Q: A tyrosine on a target strand meets an isoleucine, an aspartate and a valine from a 72-residue minibinder. The target is a bacterial ATP-binding cassette domain-containing protein.

Target sequence: MGSTGPSRETASQIARRGLVLVPEGRQVFPELSVIDNLQLGAYARPSADLIEMTERLLDRFPQLKSRQNQRAGLLSGGEQQMLAIARGLIARPRVLLLDEPSLGLAPILLDGLYDLLAELREQGMTTLLVDQMAGLALSVADRAYLLQSGIVRHTGSASDLRADPALVRSYLGEHERAT

Starting binder: EVAAIPLPAPADPDDRREERELAAIALEMIGEILGARILRESPPGEAARELAHLARTIDDIARDVDDYLRNR

A model of the two together, with the target as the first chain:
Amino acid sequence: MGSTGPSRETASQIARRGLVLVPEGRQVFPELSVIDNLQLGAYARPSADLIEMTERLLDRFPQLKSRQNQRAGLLSGGEQQMLAIARGLIARPRVLLLDEPSLGLAPILLDGLYDLLAELREQGMTTLLVDQMAGLALSVADRAYLLQSGIVRHTGSASDLRADPALVRSYLGEHERAT
Amino acid sequence: EVAAIPLPAPADPDDRREERELAAIALEMIGEILGARILRESPPGEAARELAHLARTIDDIARDVDDYLRNR
């Protein structure tokens, strides 16, 4: 229900410690420019290298760079999702939590998203991913927990889960049915 | 080419402990996110059962994640 114990922290205090949430639904500020949205992510964890980090992130997301002075509301949904992730990254998270980042993305954009997540993994960022795209999520994860109705159905290393033939069949239908 | 994203290296024990504490908080947030979806999407009789399972599931996942982060 409410906070319990002596250490229940506010969202801003948790963000200052380095836990960054990229929420479902993009949640950009549509009246602000792309670059303003991006740099707002640094508010929780101010940094002397904001300009450098901004440039690196814009170089990684060329669609955002080319439109950096436009209102974020004019971006496509996929561009808004990438902006939301970049805004999380500019805060230099210790732990990054992504809530359904693939939701609402056109299939052509999914490879770019999961390539980015794989890059973050290669760089050692601790990431927790809530995602319904199980096969793609497994391609970028170290460990996975496949839940259905509040119950873990499968758990283990992503490589073991990807190699499990029974699990491959389940992913096609999210159930233990032949499909 | 991969764009470099400056990340803190978890070099000392206090930094690694902070990472694990934040991961535990993140798992609590995941429980709230998934719980809200159960409440929105499941019939009320099933929702109560699913939420009880979820609470235990999140506790188990949090322990497994903590062990993973401690040992990597």
């Amino acid at each position: 229900m409410g906070s319990t114990g002596p250490s229940r922290e506010t969202a801003s205090q948790i963000a200052r410690r380095g836990l960054v949430l990229v929420p479902e639904g993009r949640q950009v500020f549509p009246e602000l420019s792309v670059i303003d949205n991006l740099q707002l992510g640094a508010y929780a964890r101010p940094s002397a290298d904001l300009i450098e980090m901004t440039e690196r992130l814009l170089d990684r997301f060329p669609q955002l760079k080319s439109r950096q002075n436009q209102r974020a509301g004019l971006l496509s949904g996929g561009e808004q999702q990438m902006l939301a992730i970049a805004r999380g990254l500019i805060a230099r998270p210790r732990v990054l939590l992504l809530d359904e980042p693939s939701l609402g993305l056109a299939p052509i954009l999914l490879d770019g998203l999961y390539d980015l997540l794989a890059e973050l993994r290669e760089q050692g960022m601790t990431t927790l991913l809530v995602d319904q795209m199980a096969g793609l999520a497994l391609s970028v994860a170290d460990r996975a927990y496949l839940l259905q109705s509040g119950i873990v159905r499968h758990t283990g290393s992503a490589s073991d889960l990807r190699a499990d033939p029974a699990l491959v069949r389940s992913y096609l239908g999210e159930h233990e049915r032949a499909t | 080419e991969v764009a470099a994203i400056p990340l803190p290296a978890p070099a000392d024990p206090d930094d690694r402990r902070e990472e694990r504490e934040l991961a535990a908080i993140a798992l609590e947030m995941i429980g709230e996110i998934l719980g809200a979806r159960i409440l929105r999407e499941s019939p009320p009789g099933e929702a109560a059962r699913e939420l009880a399972h979820l609470a235990r599931t999140i506790d188990d996942i949090a322990r497994d994640v903590d062990d993973y982060l401690r040992n990597r």

How are variants judged?

A: Each is compared with the baseline, the best design so far. All structures and effects on binding are computed, not measured.

Q: Would the binder's P6E variant bind more weakly or more strongly?

A: Probably neither; they are predicted to be roughly equal. This loop position loses target M53, and neighbouring binder L7 loses target M125, apparently at little cost.

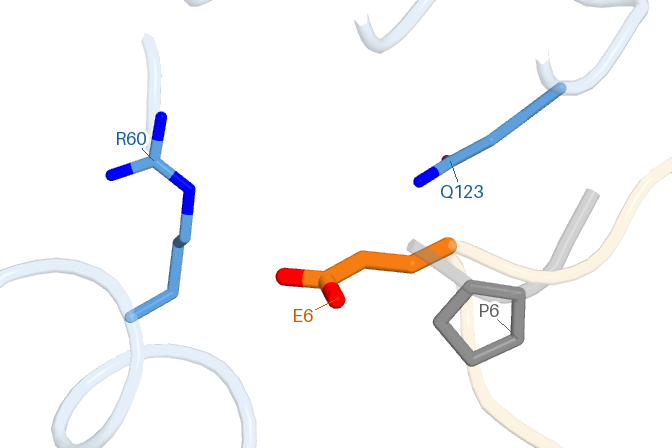
P6E near target R60 and Q123, with the old binder laid onto the new pose (old side chain gray, new orange, target residues blue). Only one of the repeated predictions is pictured each time, with dashes for its possible hydrogen bonds; the text follows the consensus of the predictions, so the two can differ.

Q: I'm deciding whether to order L27V/T57S. Does it bind better or worse?

A: Better, by prediction, and it becomes the baseline. In helix 1, V27 only grazes target L128. In helix 2, S57 keeps the hydrogen bond to target G150's backbone and adds one to V152's, while binder I61 takes over the contact with target L147. Neither replacement can be credited alone.

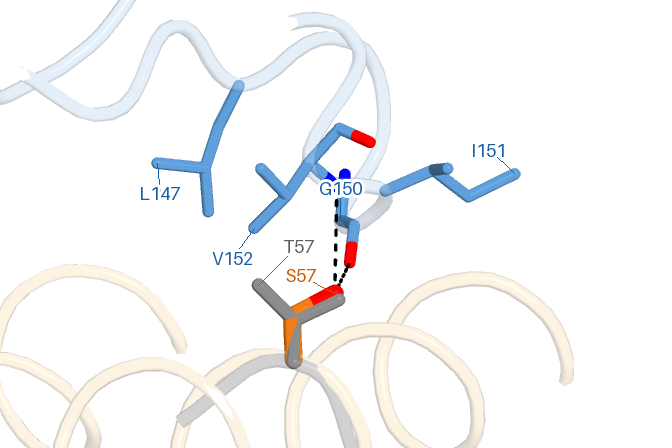
T57S beside target L147, G150, I151 and V152.

Q: True or false: E18Q/S57Y would boost affinity.

A: False; predicted affinity goes down. Q18 in helix 1 gives up the salt bridge to target R17. Y57 rests against target I151 and V152 without serine's hydrogen bonds. Either polar loss could matter.

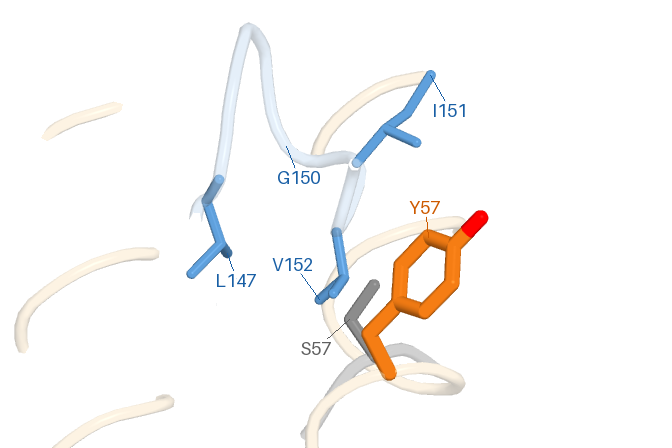
S57Y beside target L147, G150, I151 and V152.

Q: Does L22M/I30N strengthen or weaken the complex?

A: It greatly weakens the modelled complex, and the pose shifts. In helix 1, M22 loses target G18 and R94, while N30 hardly reaches target L97, L128 and V130. A polar amide probably suits that greasy patch poorly, though M22 may share the blame.

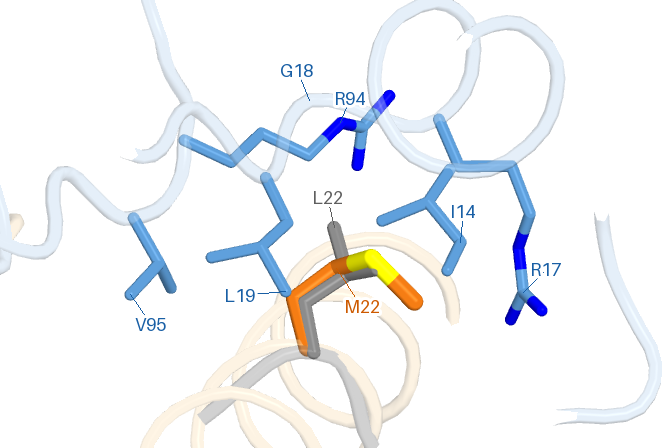
L22M among target R17, G18, L19, R94 and V95.

Q: Is I25E an upgrade?

A: No, more of a predicted sidegrade. The pose shifts, and this helix 1 position loses target I14 and most of its contact with L19, so that packing seems dispensable.

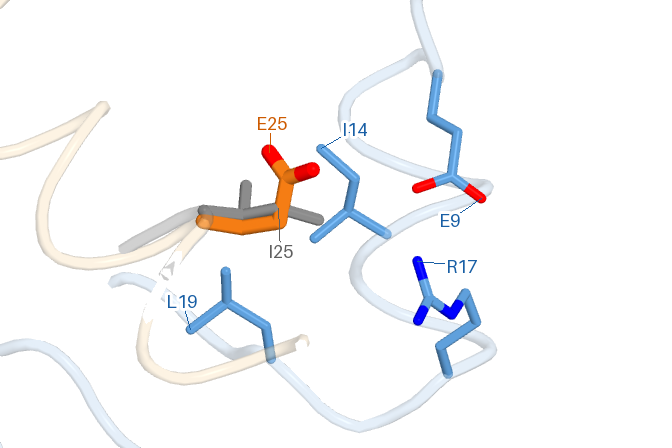
I25E near target E9, I14, R17 and L19.

Q: Would I30R/D64E bind more weakly than the baseline, or more strongly?

A: Far more weakly, the prediction says. R30 forms salt bridges with target D99 and E100 but leaves L97 and L128, and the pose shifts. E64 in helix 2 keeps aspartate's contacts, so the likelier cause is a charge displacing hydrophobic packing at position 30.

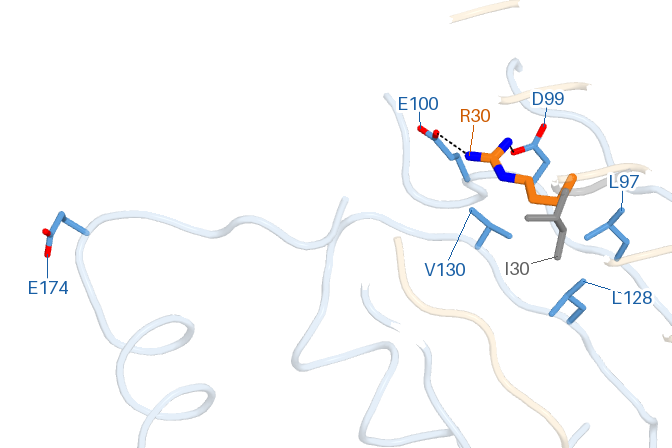
I30R among target L97, D99, E100, L128 and V130.

Q: If I order E1M, should I expect better or worse binding?

A: Better; predicted binding improves, and M1 joins the baseline. Glutamate at the start of the binder's strand has no steady partner. Methionine lies against target L128 and Y145 and makes a backbone hydrogen bond with Y145, suggesting that a nonpolar side chain helps seat the strand.

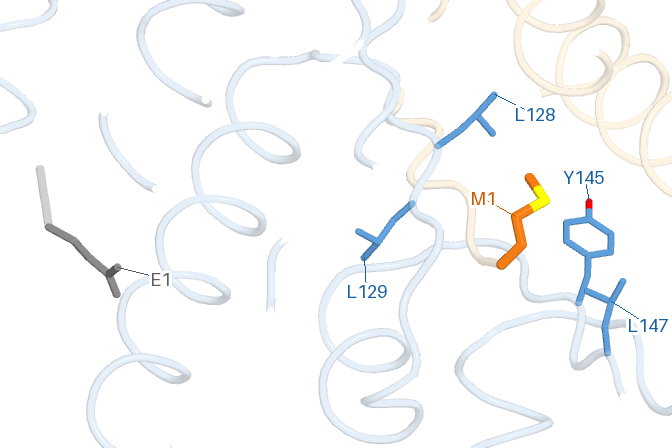
E1M near target L128, L129, Y145 and L147, with the old binder laid onto the new pose.

Q: True or false: A4L/L7G would raise affinity.

A: True, computed affinity goes up, and both are carried forward. Strand position 4 trades target R121 and T127 for packing against L128 and R143 and backbone bonds with D142 and R143. Loop position 7, previously unengaged, bonds through its backbone to target M125 and T126. Binder M1 also gains target A134, L138 and A144, so together the replacements seem to reseat the strand.

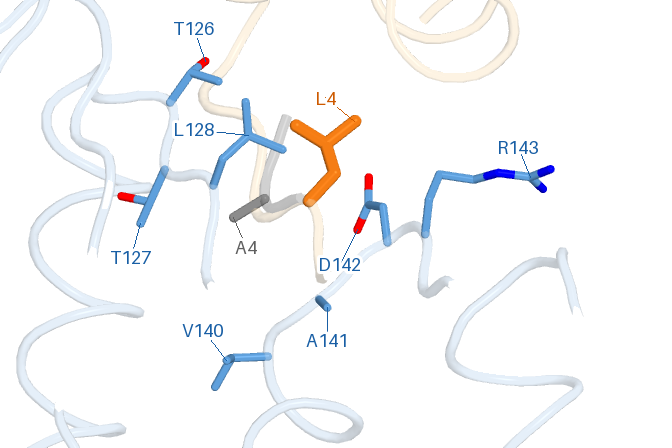
A4L near target T127, L128, D142 and R143.

Q: Does P6A/D15A strengthen or weaken the complex?

A: Neither, in the model. A6 keeps the backbone hydrogen bond to target R121 and adds one to D142. A15 in helix 1 loses the salt bridge to target R94, which is perhaps unimportant or compensated for.

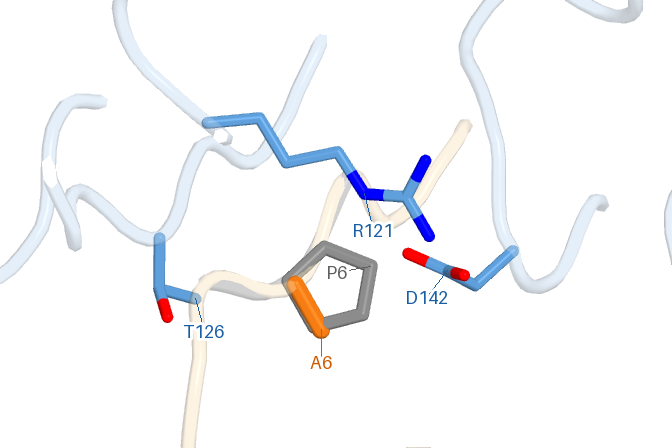
P6A near target R121, T126 and D142.

Q: Is E50N/D64E an upgrade?

A: No, a sidegrade is expected. Both helix 2 replacements preserve the main contacts: N50 still meets target S149, and E64 retains the salt bridge to target R143 and the hydrogen bond to Y145.

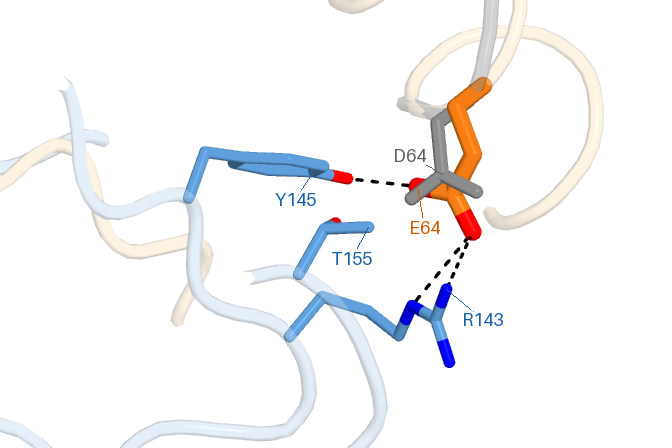
D64E beside target R143, Y145 and T155.

Q: Would M1Y/P6N bind more weakly or more strongly?

A: Much more weakly, by prediction. Baseline M1 nestles among target A134, A137, L138, A144, L146 and Y171, whereas Y1 makes only glancing contacts, perhaps because its rigid ring fits poorly. N6 loses the hydrogen bond to target R121, and binder G7 loses its backbone bonds too. Either replacement could be responsible.

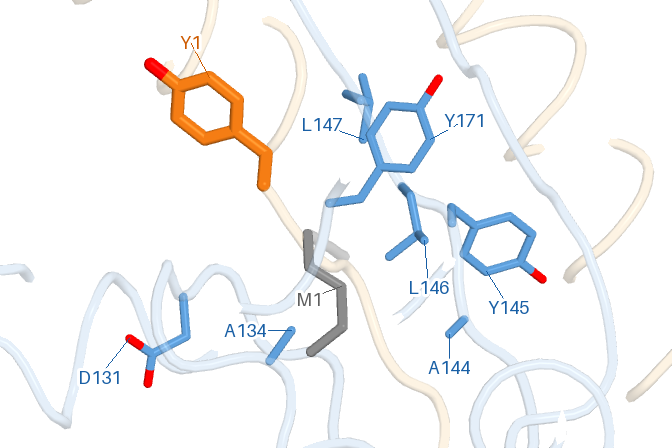
M1Y among target D131, A134, A144, Y145, L146, L147 and Y171.

Q: I'm considering ordering E28M. Better or worse?

A: Neither; predicted binding is about the same. This helix 1 position has no lasting target contact with either side chain.

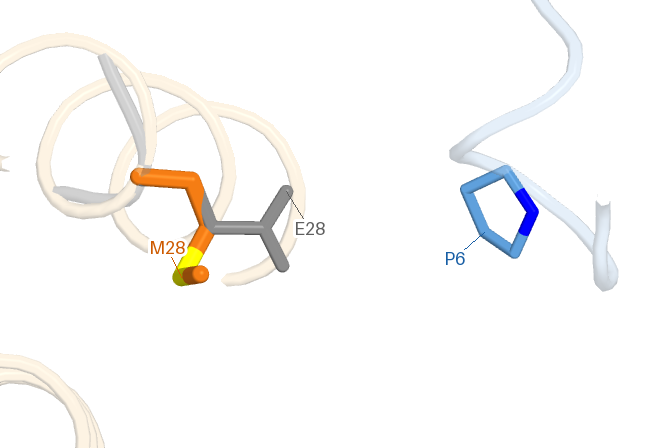
E28M with target P6.

Q: True or false: L4K/I61V would boost affinity.

A: False; modelled affinity goes down. K4 loses leucine's packing and its backbone bonds to target D142 and R143, perhaps because a charge sits badly there. The smaller V61 in helix 2 keeps target Y145 but loses L147 and V152.

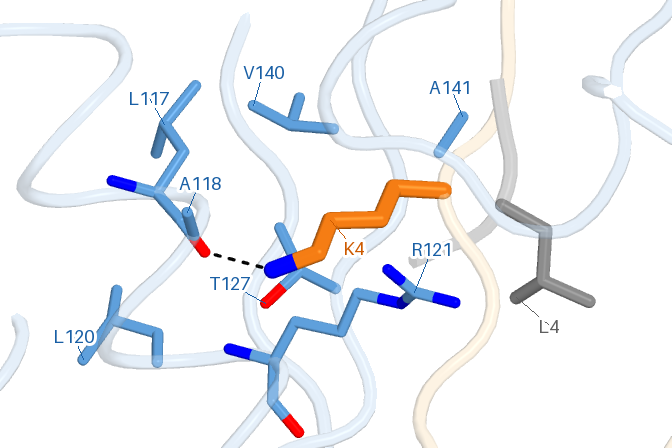
L4K near target L117, R121, T127, V140 and A141.

Q: Does I61L strengthen or weaken the complex?

A: It is predicted to do neither. Leucine loses target L147 and V152 just as valine does, which hints that L4K is the costlier half of the previous variant.

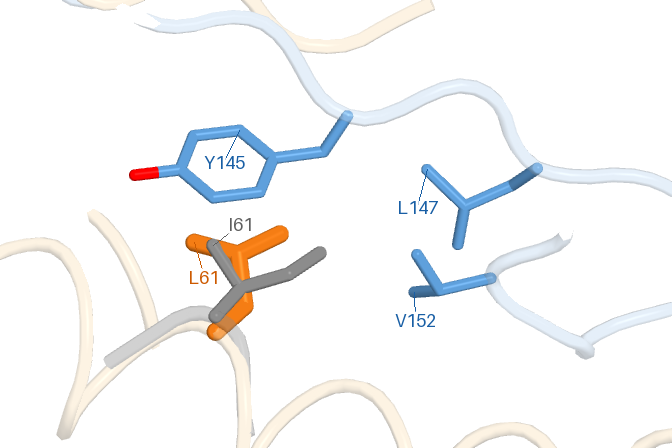
I61L beside target Y145, L147 and V152.

Q: Is V2W/I61Y an upgrade?

A: No, a computed sidegrade. On the strand, W2 keeps the backbone bond to target Y145 while exchanging L147 for L128 and V130. Y61 retains target Y145 and V152. There appears to be room for both rings, without net benefit.

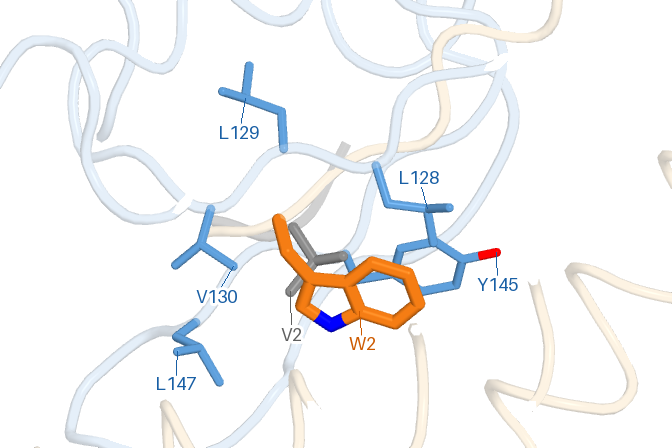
V2W among target L128, L129, V130, Y145 and L147.

Q: Would E50R bind more weakly or more strongly?

A: Probably neither; the predictions are roughly equal. Arginine leans against target S149 as glutamate does, so charge seems unimportant here.

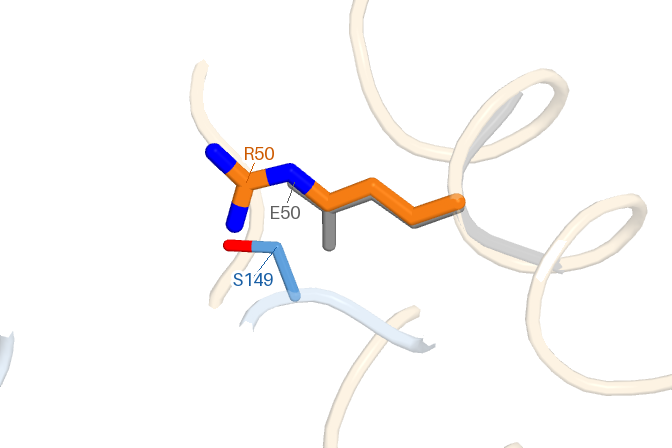
E50R beside target S149.

Q: Suppose I order I30V. Does it bind better or worse?

A: Neither; expected binding is about the same. V30 loses target L128 but holds L97 and V130. Beside the asparagine and arginine variants, this suggests that staying hydrophobic matters more than exact size.

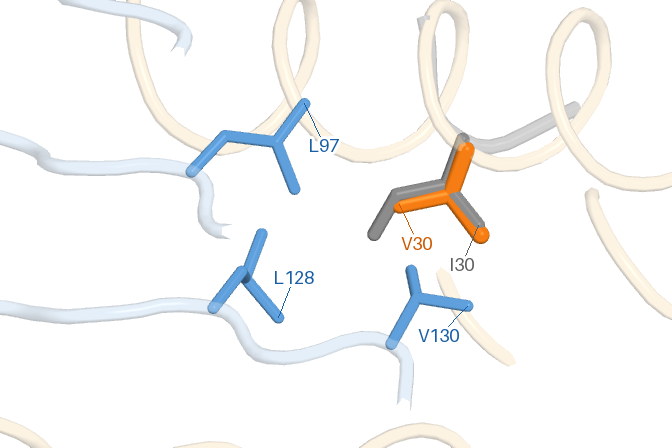
I30V near target L97, L128 and V130.

Q: True or false: G7N/A23Q would raise affinity.

A: False; predicted affinity falls. N7 engages target G124 but loses the backbone bond to M125. Q23 in helix 1 presses against target V95, T126 and L128, where alanine makes little contact. The loop may need glycine's flexibility, or glutamine may crowd the interface; the contacts don't settle it.

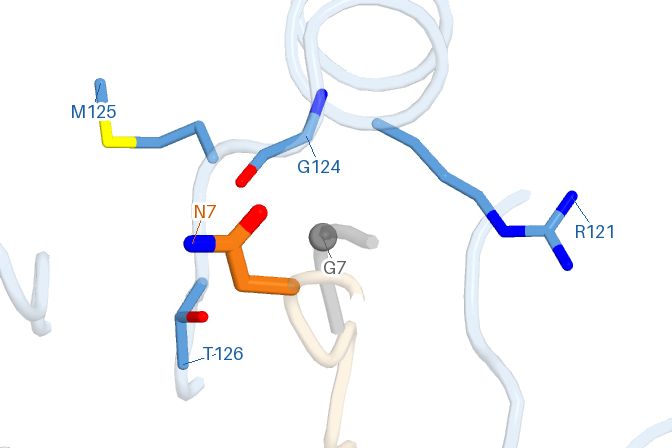
G7N near target R121, G124, M125 and T126.

Q: Which design ranks best overall?

A: The one carrying E1M/A4L/L7G/L27V/T57S. It is predicted to bind far better than the start, with a confidently modelled interface.

Its sequence: MVALIPGPAPADPDDRREERELAAIAVEMIGEILGARILRESPPGEAARELAHLARSIDDIARDVDDYLRNR

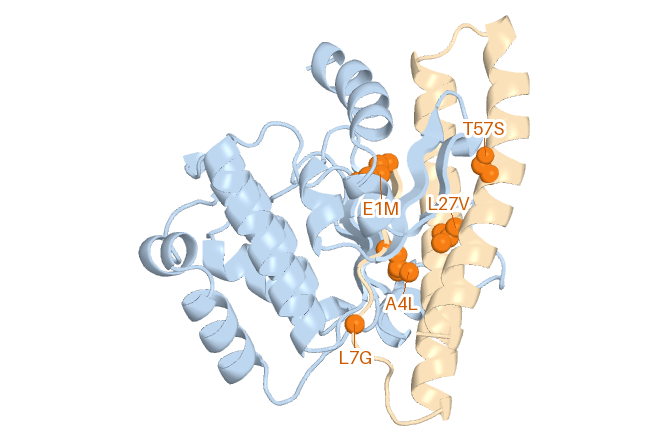
The final complex, target pale blue and binder pale orange, with side chains that differ from the start as orange spheres.

Q: What does this target want from a binder?

A: The predictions favor an N-terminal strand held by backbone hydrogen bonds, with methionine at position 1 in the hydrophobic pocket around target L138, and leucine at 4 together with glycine at 7. On helix 1, they favor isoleucine or valine at 30 against target L97 and V130, and keeping L22 against target L19 and E18 paired with target R17. On helix 2, they favor a small hydrogen-bonding serine at 57 and retaining an acid at 64 for target R143 and Y145.

Binder positions 25, 28, 50 and 61 tolerate some change. The things to avoid are polar or charged residues at 30, lysine at 4, tyrosine at 1 or 57, and enlarging 7 and 23 together, though each warning is inferred from paired replacements.